Interviewer: The target is the iron-sulfur cluster assembly SufBD family protein PH0883 from Pyrococcus horikoshii: MLLNGEDGSMTIKINHVKEYEALVEIYKKEGLDTSLFGNRIAAIIISGDKIIGLNSVPGVKIRGEEVENGVKADIEIADNVKLPFPIHLCTGYLRSEGYQKVIFNIKIGKNSIVKFTSHCIFPYAKDFSHEALTSIKVGENSWVSYEDEHIHGEGVRMISKTEIELNKNARYTGKFSLTKHRAKELKLEMIANLGERSVLELESKVKAVKDDSVEVREVAYLKGAYSRANLKSTVIAFDEARANVVNEAYGFGDYAKGHVECHEIVKGNADVQTVPLLRVKNDKAELTHEASIGRINEAQLMQLMAKGLTDEEATELIIRGLLGEY

The starting nanobody, numbered sequentially along its chain, is: EVQLVESGGGLVQPGGSLTLSCAASGFTFSSYALAWYRQAPGKKRELVAGITSGGSTVYMDSVKGRFTISRDNAKNSVYLQMNSLRAEDTAVYYCAKILWYRGSFDYWGQGTLVTVSS

Here is the predicted structure of the unmutated complex.
Amino acid sequence: MLLNGEDGSMTIKINHVKEYEALVEIYKKEGLDTSLFGNRIAAIIISGDKIIGLNSVPGVKIRGEEVENGVKADIEIADNVKLPFPIHLCTGYLRSEGYQKVIFNIKIGKNSIVKFTSHCIFPYAKDFSHEALTSIKVGENSWVSYEDEHIHGEGVRMISKTEIELNKNARYTGKFSLTKHRAKELKLEMIANLGERSVLELESKVKAVKDDSVEVREVAYLKGAYSRANLKSTVIAFDEARANVVNEAYGFGDYAKGHVECHEIVKGNADVQTVPLLRVKNDKAELTHEASIGRINEAQLMQLMAKGLTDEEATELIIRGLLGEY
Amino acid sequence: EVQLVESGGGLVQPGGSLTLSCAASGFTFSSYALAWYRQAPGKKRELVAGITSGGSTVYMDSVKGRFTISRDNAKNSVYLQMNSLRAEDTAVYYCAKILWYRGSFDYWGQGTLVTVSS
């Protein structure tokens, strides 16, 4: 079923008013930006396998299709579009159990500047599987930022796969964050192909606790001359959590430059492994790797708390010290 | 499921002593640091004493020399010996498993009230 909003007029079609209002209230409760539900924001709002909100703006065409157990959406940004507000991708599931699959195909034209704000909203999930497939193609000279922050219940199994194609002089900055809510089971994969003089910056930050299982794979194929990539993964793992992080960079283009950065902070019985895979296929390419693995000193943590810091404040101070961030 | 059950609180005169106990279950006790917190009415919960998995101890300044934390890994228990009690020690005392889990104190027990009053 296709909904109105493809012509850029401001018409939010709300087919499930109670679910729509519930998502807005969750944003308020969790401190997320509720202005993303405003009239001037290009958006697709999904709950379960239904499109419950859809809005287009000039230069942005959004088409959605309800499919078995989910939604497939095509998002096209025209050439020469510079948006003052983010495009909002809201993926909700408000039941405690089930399965959801979402497919986003995103194409950005030439000379465009756009921001995406993505939220997955699964606050009541106790036994829920989510599969996300995202394809992003960025036209020449365009700059895309994509920020993804999640609200999870205690029982989410998530598989997220993103493919990114950067044309000449394109720039992509991506951020994924799941640190305030339970990861439980997370598989995150991002694969990027970089054209000439393109720039990729990917940052993922995940906190794993209890018996969580986290897998992160970020891959950059630096195919074009003067392409540049920076892949940064931060994993904080406590209790009995397990995390596996694989960061890969492949230098094909003349003067391609890649950097892979892995930071891990471990406490308790948690087990974190990082594997950098750097392959230089061109003697004019340069690939570098930095990794740090720190263990929180329990006595130091408690001493800070005994001086009046909360558990969170003391841990953050120690984590920043281990990561070299002041 | 993690459970922490505090006991041993009560009414005591200034200068008196009490021993608090905390029975733990639902996790590998010997692998974790444990702590005692307290909260007086209208005040923030504050760390009183902590003990690492290896047995090292930490105390807030106002209780050093008066309070002693200990653990018995065979009994999955942590203790707080409180001597020379003062009125300002009046609070609900909580046993805690030291673990960062954002937005969660699910490992906090119900607490045990200590009242120091003549």

Designer: All structures and outcomes here are computed predictions about the interface, not measurements.

Interviewer: Would arginine in place of the binder's Tyr32 in CDR1, with threonine for Leu99 and tyrosine for Phe105 in CDR3, leave predicted binding unaffected?

Designer: The starting binder has no reliable placement, so its contacts are unknown. Yes, predicted binding stays just as poor, and the start remains the parent, the design we build on.

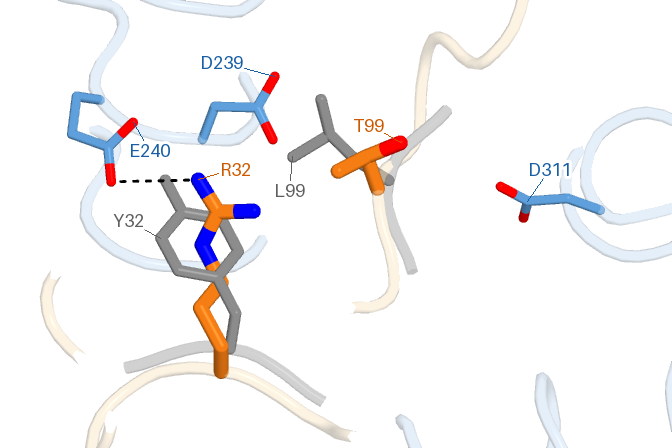
Arginine for Tyr32 and threonine for Leu99, with old side chains gray, new ones orange and target Asp239, Glu240 and Asp311 blue. In every panel, a dashed line is a polar contact in that particular model; a bond that most other predictions lack is treated as absent in the text.

Interviewer: How is modelled recognition affected by glycine in place of Ala35 in CDR1, again with threonine for Leu99 and tyrosine for Phe105?

Designer: Predicted recognition looks essentially the same, still without a convincing fit. The parent stays.

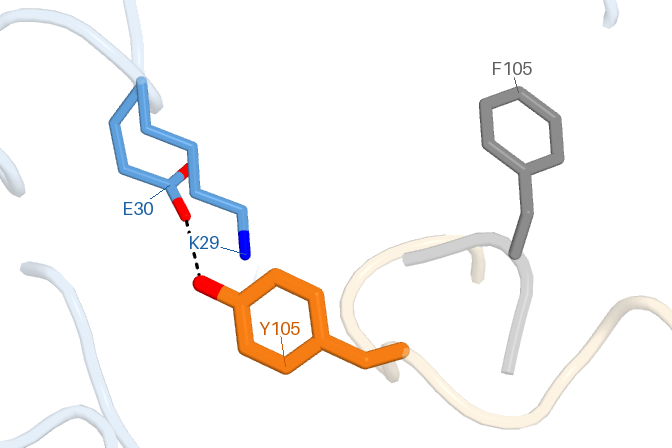
Tyrosine for Phe105, with the parent overlaid on the new pose, beside target Lys29 and Glu30.

Interviewer: With tyrosine in place of both Ser56 in CDR2 and Phe105, is it predicted to bind more or less avidly?

Designer: Apparently neither. Modelled binding is equally poor, but this design becomes the parent, so both tyrosines carry forward.

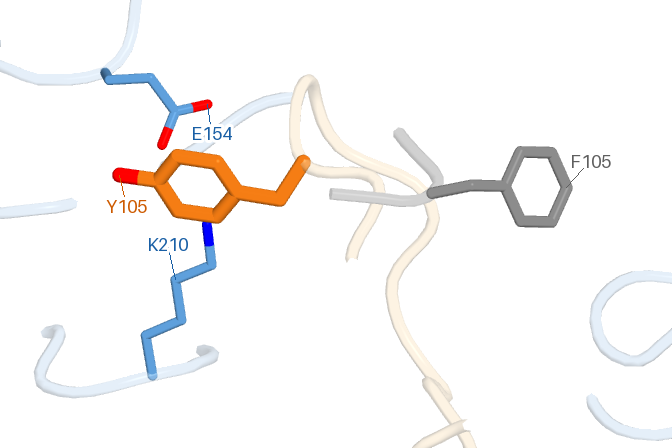
Tyrosine for Phe105, parent overlaid on the new pose, beside target Glu154 and Lys210.

Interviewer: Is computed binding unaffected by histidine in place of Tyr32, plus aspartate for Trp100 and lysines for Arg102 and Ser104 in CDR3?

Designer: Yes, the prediction is just as poor and the placement remains uncertain. None is kept.

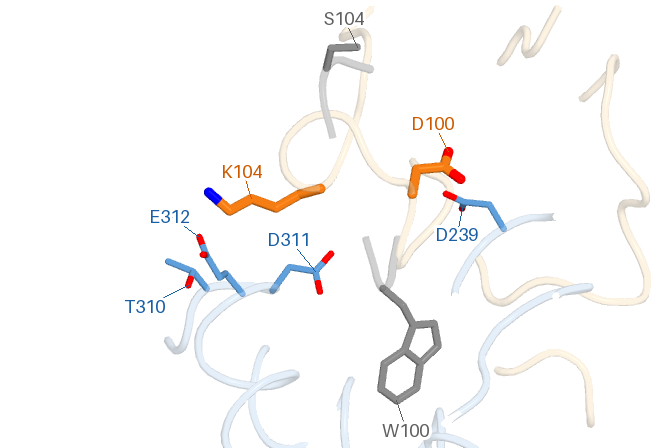
Aspartate for Trp100 and lysine for Ser104, parent overlaid, with target Asp239, Thr310, Asp311 and Glu312.

Interviewer: What happens to modelled recognition with serine back in place of Tyr56, and threonine for Leu99?

Designer: It is predicted to stay equally poor, with no trustworthy contacts to interpret. The parent stands.

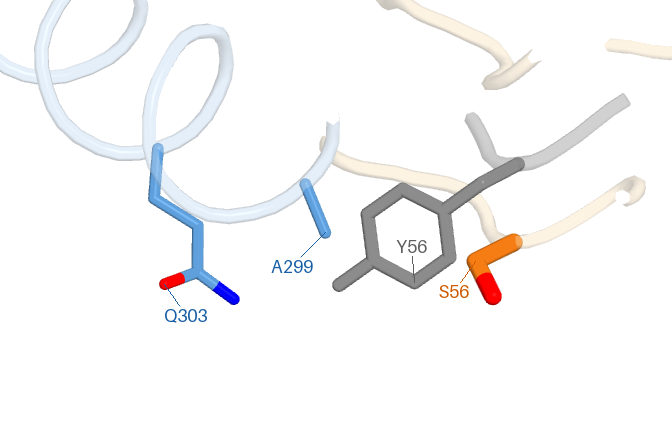
Serine for Tyr56, with target Ala299 and Gln303.

Interviewer: Take asparagine in place of Ser31 in CDR1, phenylalanine for Gly50 and arginine for Ser53 in CDR2, aspartate for Trp100 and arginine for Ser104. Is binding expected to be more avid, or less?

Designer: Neither, by the prediction. The binder still finds no definite site, and these are dropped.

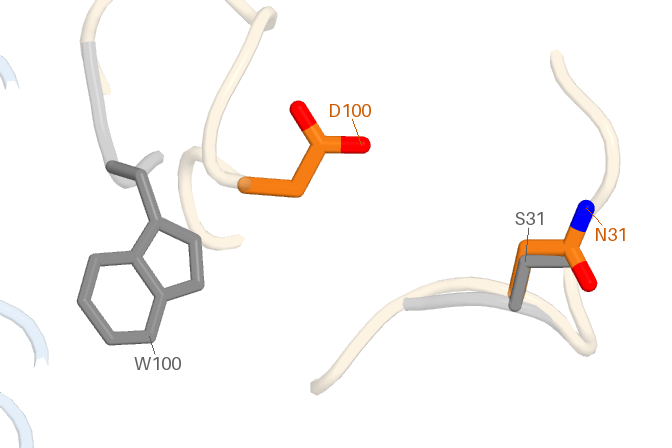
Aspartate for Trp100 and asparagine for Ser31, parent overlaid, with no target residue near enough to draw.

Interviewer: Would glycine in place of Ala35 and serine for Tyr56, plus alanine for Lys97, lysine for Ile98 and tryptophan for Tyr105 in CDR3, leave computed binding unaffected?

Designer: No, predicted binding rises, and this becomes the parent. The binder now settles in a credible position. Its Lys98 forms a salt bridge with target Asp311, and Trp105 rests against target Met305, both on helices. Ser56 grazes target Ala299, while Gly35 and Ala97 make no lasting contact.

A charge pair and a broad ring against methionine plausibly anchor the binder. But five substitutions arrive together, and those without contacts could matter by reshaping the loops.

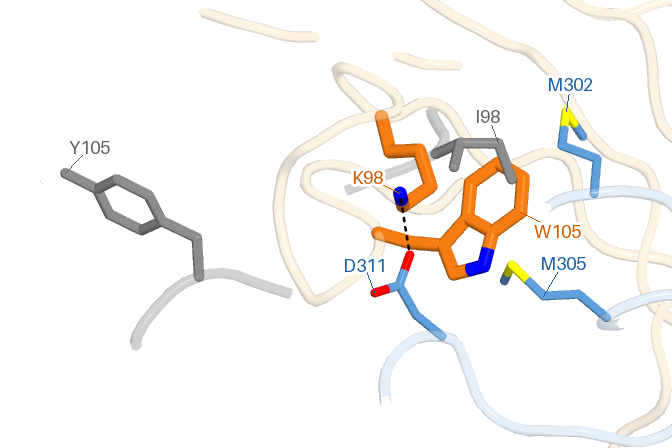
Lysine for Ile98 and tryptophan for Tyr105, parent overlaid, with target Met302, Met305 and Asp311.

Interviewer: Help me understand how modelled recognition responds to threonine in place of Ala33 in CDR1 and glycine for Ser104.

Designer: Ala33 lies against target Met302, and Ser104 has no steady partner. Predicted recognition improves, and both substitutions are kept. Thr33 retains Met302 and hydrogen-bonds to target Glu298, while the Gly104 backbone bonds to target Asp311. Threonine offers both a methyl for packing and a hydroxyl for the acid. The new bonds may outweigh two lost contacts, binder Thr52 with target Ala299 and binder Trp100 with target Leu301.

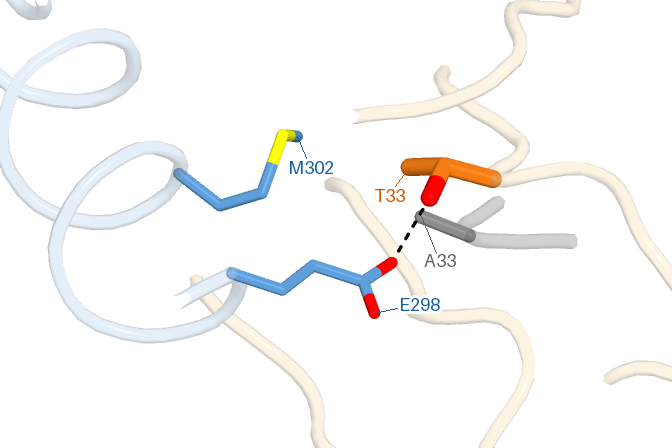
Threonine for Ala33, with target Glu298 and Met302.

Interviewer: After arginine in place of Thr52 in CDR2, valine for Trp100 and methionine for Trp105, is it predicted to bind more or less avidly?

Designer: In the parent, Thr52 touches target Glu298, Trp100 covers target Lys267, Ile296 and Glu298, and Trp105 meets target Met302 and Met305. Far less avidly, the prediction suggests, and the parent stays. The binder loses its defined placement. Removing two large rings probably costs packing, and arginine may crowd position 52, but I cannot separate these effects.

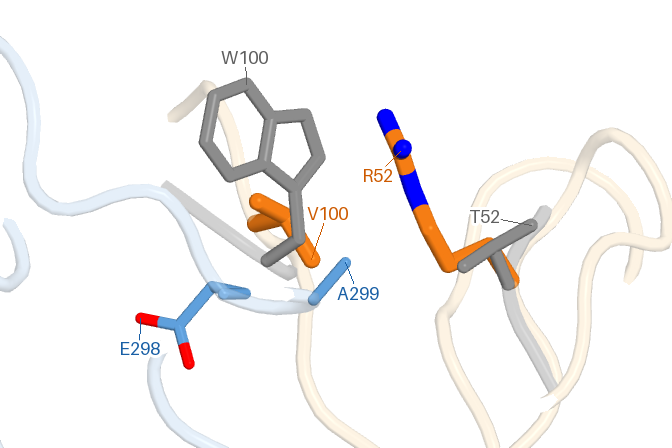
Valine for Trp100 and arginine for Thr52, parent overlaid, with target Glu298 and Ala299.

Interviewer: How does predicted recognition fare with threonine in place of Ser56, glutamate for framework Lys64 and proline for Gly103 in CDR3?

Designer: Ser56 now has no stable contact, Lys64 sits near the like-charged target Lys307, and Gly103 brushes target Asp311. Modelled recognition improves slightly, making this the parent. Thr56 leans on target Ala299, and Pro103 lightly touches target Asp311 and Glu312. Glu64 gains no partner, so any benefit there probably comes from removing repulsion. Proline may also stiffen the loop.

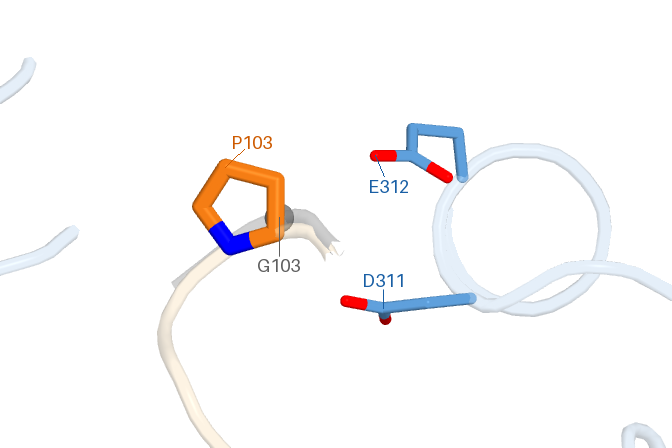
Proline for Gly103, with target Asp311 and Glu312.

Interviewer: Is it true that lysine in place of Ser31, tyrosine for Thr56 and asparagine for Gly104 would leave computed binding unaffected?

Designer: Ser31 has no steady partner, Thr56 touches target Ala299, and Gly104 bonds to target Asp311. No, predicted binding rises slightly, and all three carry forward. Tyr56 keeps Ala299 and reaches target Gln303, adding packing and a hydrogen bond. Lys31 and Asn104 hold nothing steadily, but binder Trp100 regains target Leu301. These gains may offset the lost backbone bond. Tyr56 did not rescue the early designs, so its value seems to depend on the surrounding interface.

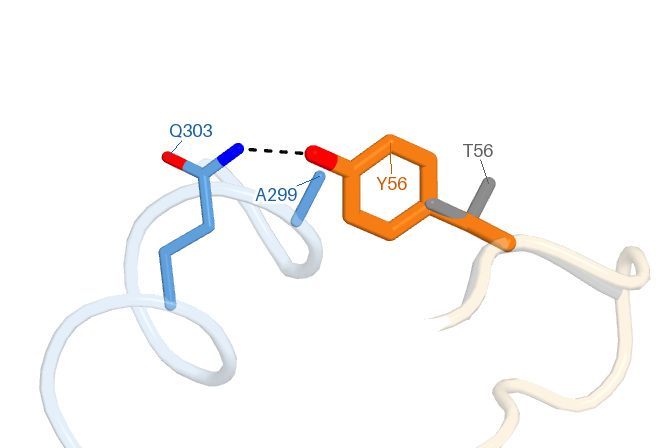
Tyrosine for Thr56, with target Ala299 and Gln303.

Interviewer: With arginine in place of Gly50, aspartate for Trp100 and histidine for Arg102, is modelled binding more or less avid?

Designer: Gly50 just reaches target Met302, and Arg102 skims target Asp311, whereas Trp100 spreads across target Lys267, Ile296, Glu298 and Leu301. Binding is predicted to be far less avid, with no dependable placement, so the parent stands. Aspartate would strip away that packing and put an acid near Glu298. That is a likely cause, though a bulky arginine at position 50 could also obstruct the fit.

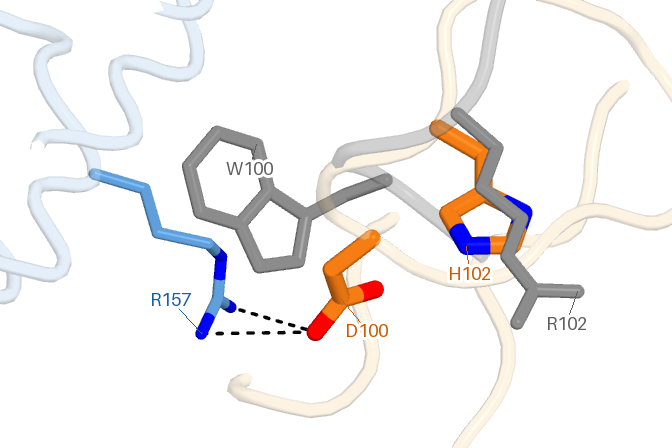
Aspartate for Trp100 and histidine for Arg102, parent overlaid, with target Arg157.

Interviewer: Would arginine in place of Ser53, threonine for Tyr56 and glycine for Asn104 leave predicted binding unaffected?

Designer: Ser53 only grazes target Glu298, Tyr56 engages target Ala299 and Gln303, and Asn104 has no steady contact. Yes, computed binding is essentially unaffected, and the parent stays. Arg53 lies along Glu298, adding a salt bridge and a backbone hydrogen bond. Gly104 bonds to target Asp311 again, and binder Thr52 regains Ala299. However, Thr56 keeps only Ala299, and Trp100 loses target Leu301, so gains and losses plausibly cancel.

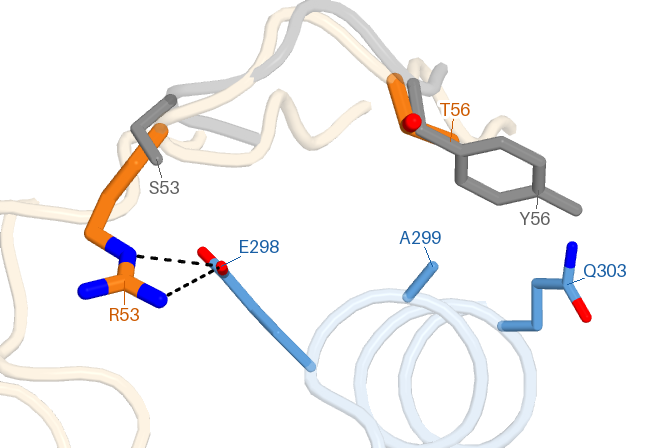
Threonine for Tyr56 and arginine for Ser53, with target Glu298, Ala299 and Gln303.

Interviewer: What is the expected effect on recognition of arginine in place of both Lys31 and Ser53, threonine for Tyr56 and lysine for Arg102?

Designer: Lys31 has no steady partner, Ser53 and Arg102 brush target Glu298 and Asp311 respectively, and Tyr56 holds target Ala299 and Gln303. Predicted recognition improves slightly, and the design is kept. Arg53 engages Glu298 as before, Thr52 and Thr56 meet Ala299, and the bond to Gln303 goes. Lys102 now forms a salt bridge with target Asp239, and binder Tyr101 gains a backbone hydrogen bond to target Lys267.

That extra hold by CDR3 may explain the edge over the previous design. Yet this one also retains Asn104 and carries Arg31, which makes no lasting contact, so Lys102 cannot take sole credit.

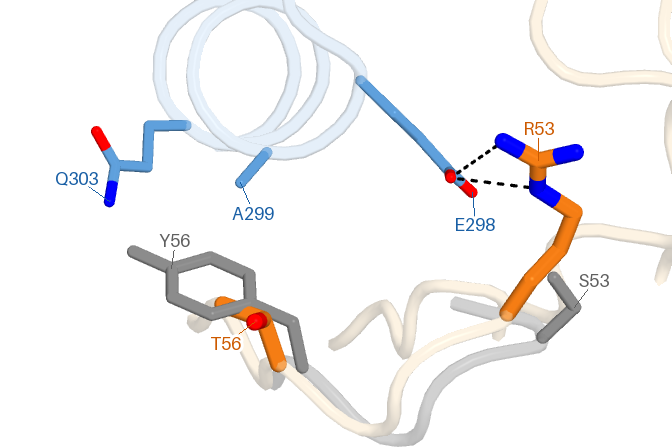
Threonine for Tyr56 and arginine for Ser53, beside target Glu298, Ala299 and Gln303.

Interviewer: Which design is best overall?

Designer: That last one, predicted to bind far better than the start, with moderate confidence in its interface: EVQLVESGGGLVQPGGSLTLSCAASGFTFSRYTLGWYRQAPGKKRELVAGITRGGTTVYMDSVEGRFTISRDNAKNSVYLQMNSLRAEDTAVYYCAAKLWYKPNWDYWGQGTLVTVSS

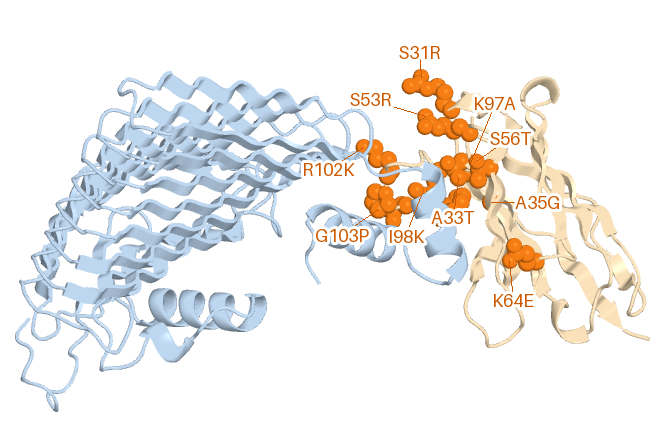
The whole final complex, with the target pale blue, the binder pale orange and side chains that differ from the start as orange spheres.

Interviewer: So what does this target want from a binder?

Designer: The predictions favor hydrophobic packing bordered by complementary charges. Large aromatic rings suit the binder's CDR3: Trp100 against target Lys267, Ile296, Glu298 and Leu301, Trp105 against target Met302 and Met305, and Tyr101 hydrogen-bonding to target Glu240 and Lys267. Binder Leu47 and Val58 extend the packing around target Ala306, and Pro103 rests on target Asp311 and Glu312.

Threonines at binder positions 33, 52 and 56 fit the helix bearing target Glu298, Ala299 and Met302, though 56 also accepts tyrosine. Positive side chains at 53, 98 and 102 pair with target Glu298, Asp311 and Asp239 respectively, while binder Asp61 pairs with target Lys307.

The predictions argue against shrinking the tryptophans, putting arginine at 50 or 52 and, more weakly, leaving a positive charge near Lys307. Each warning is an inference from substitutions made in groups.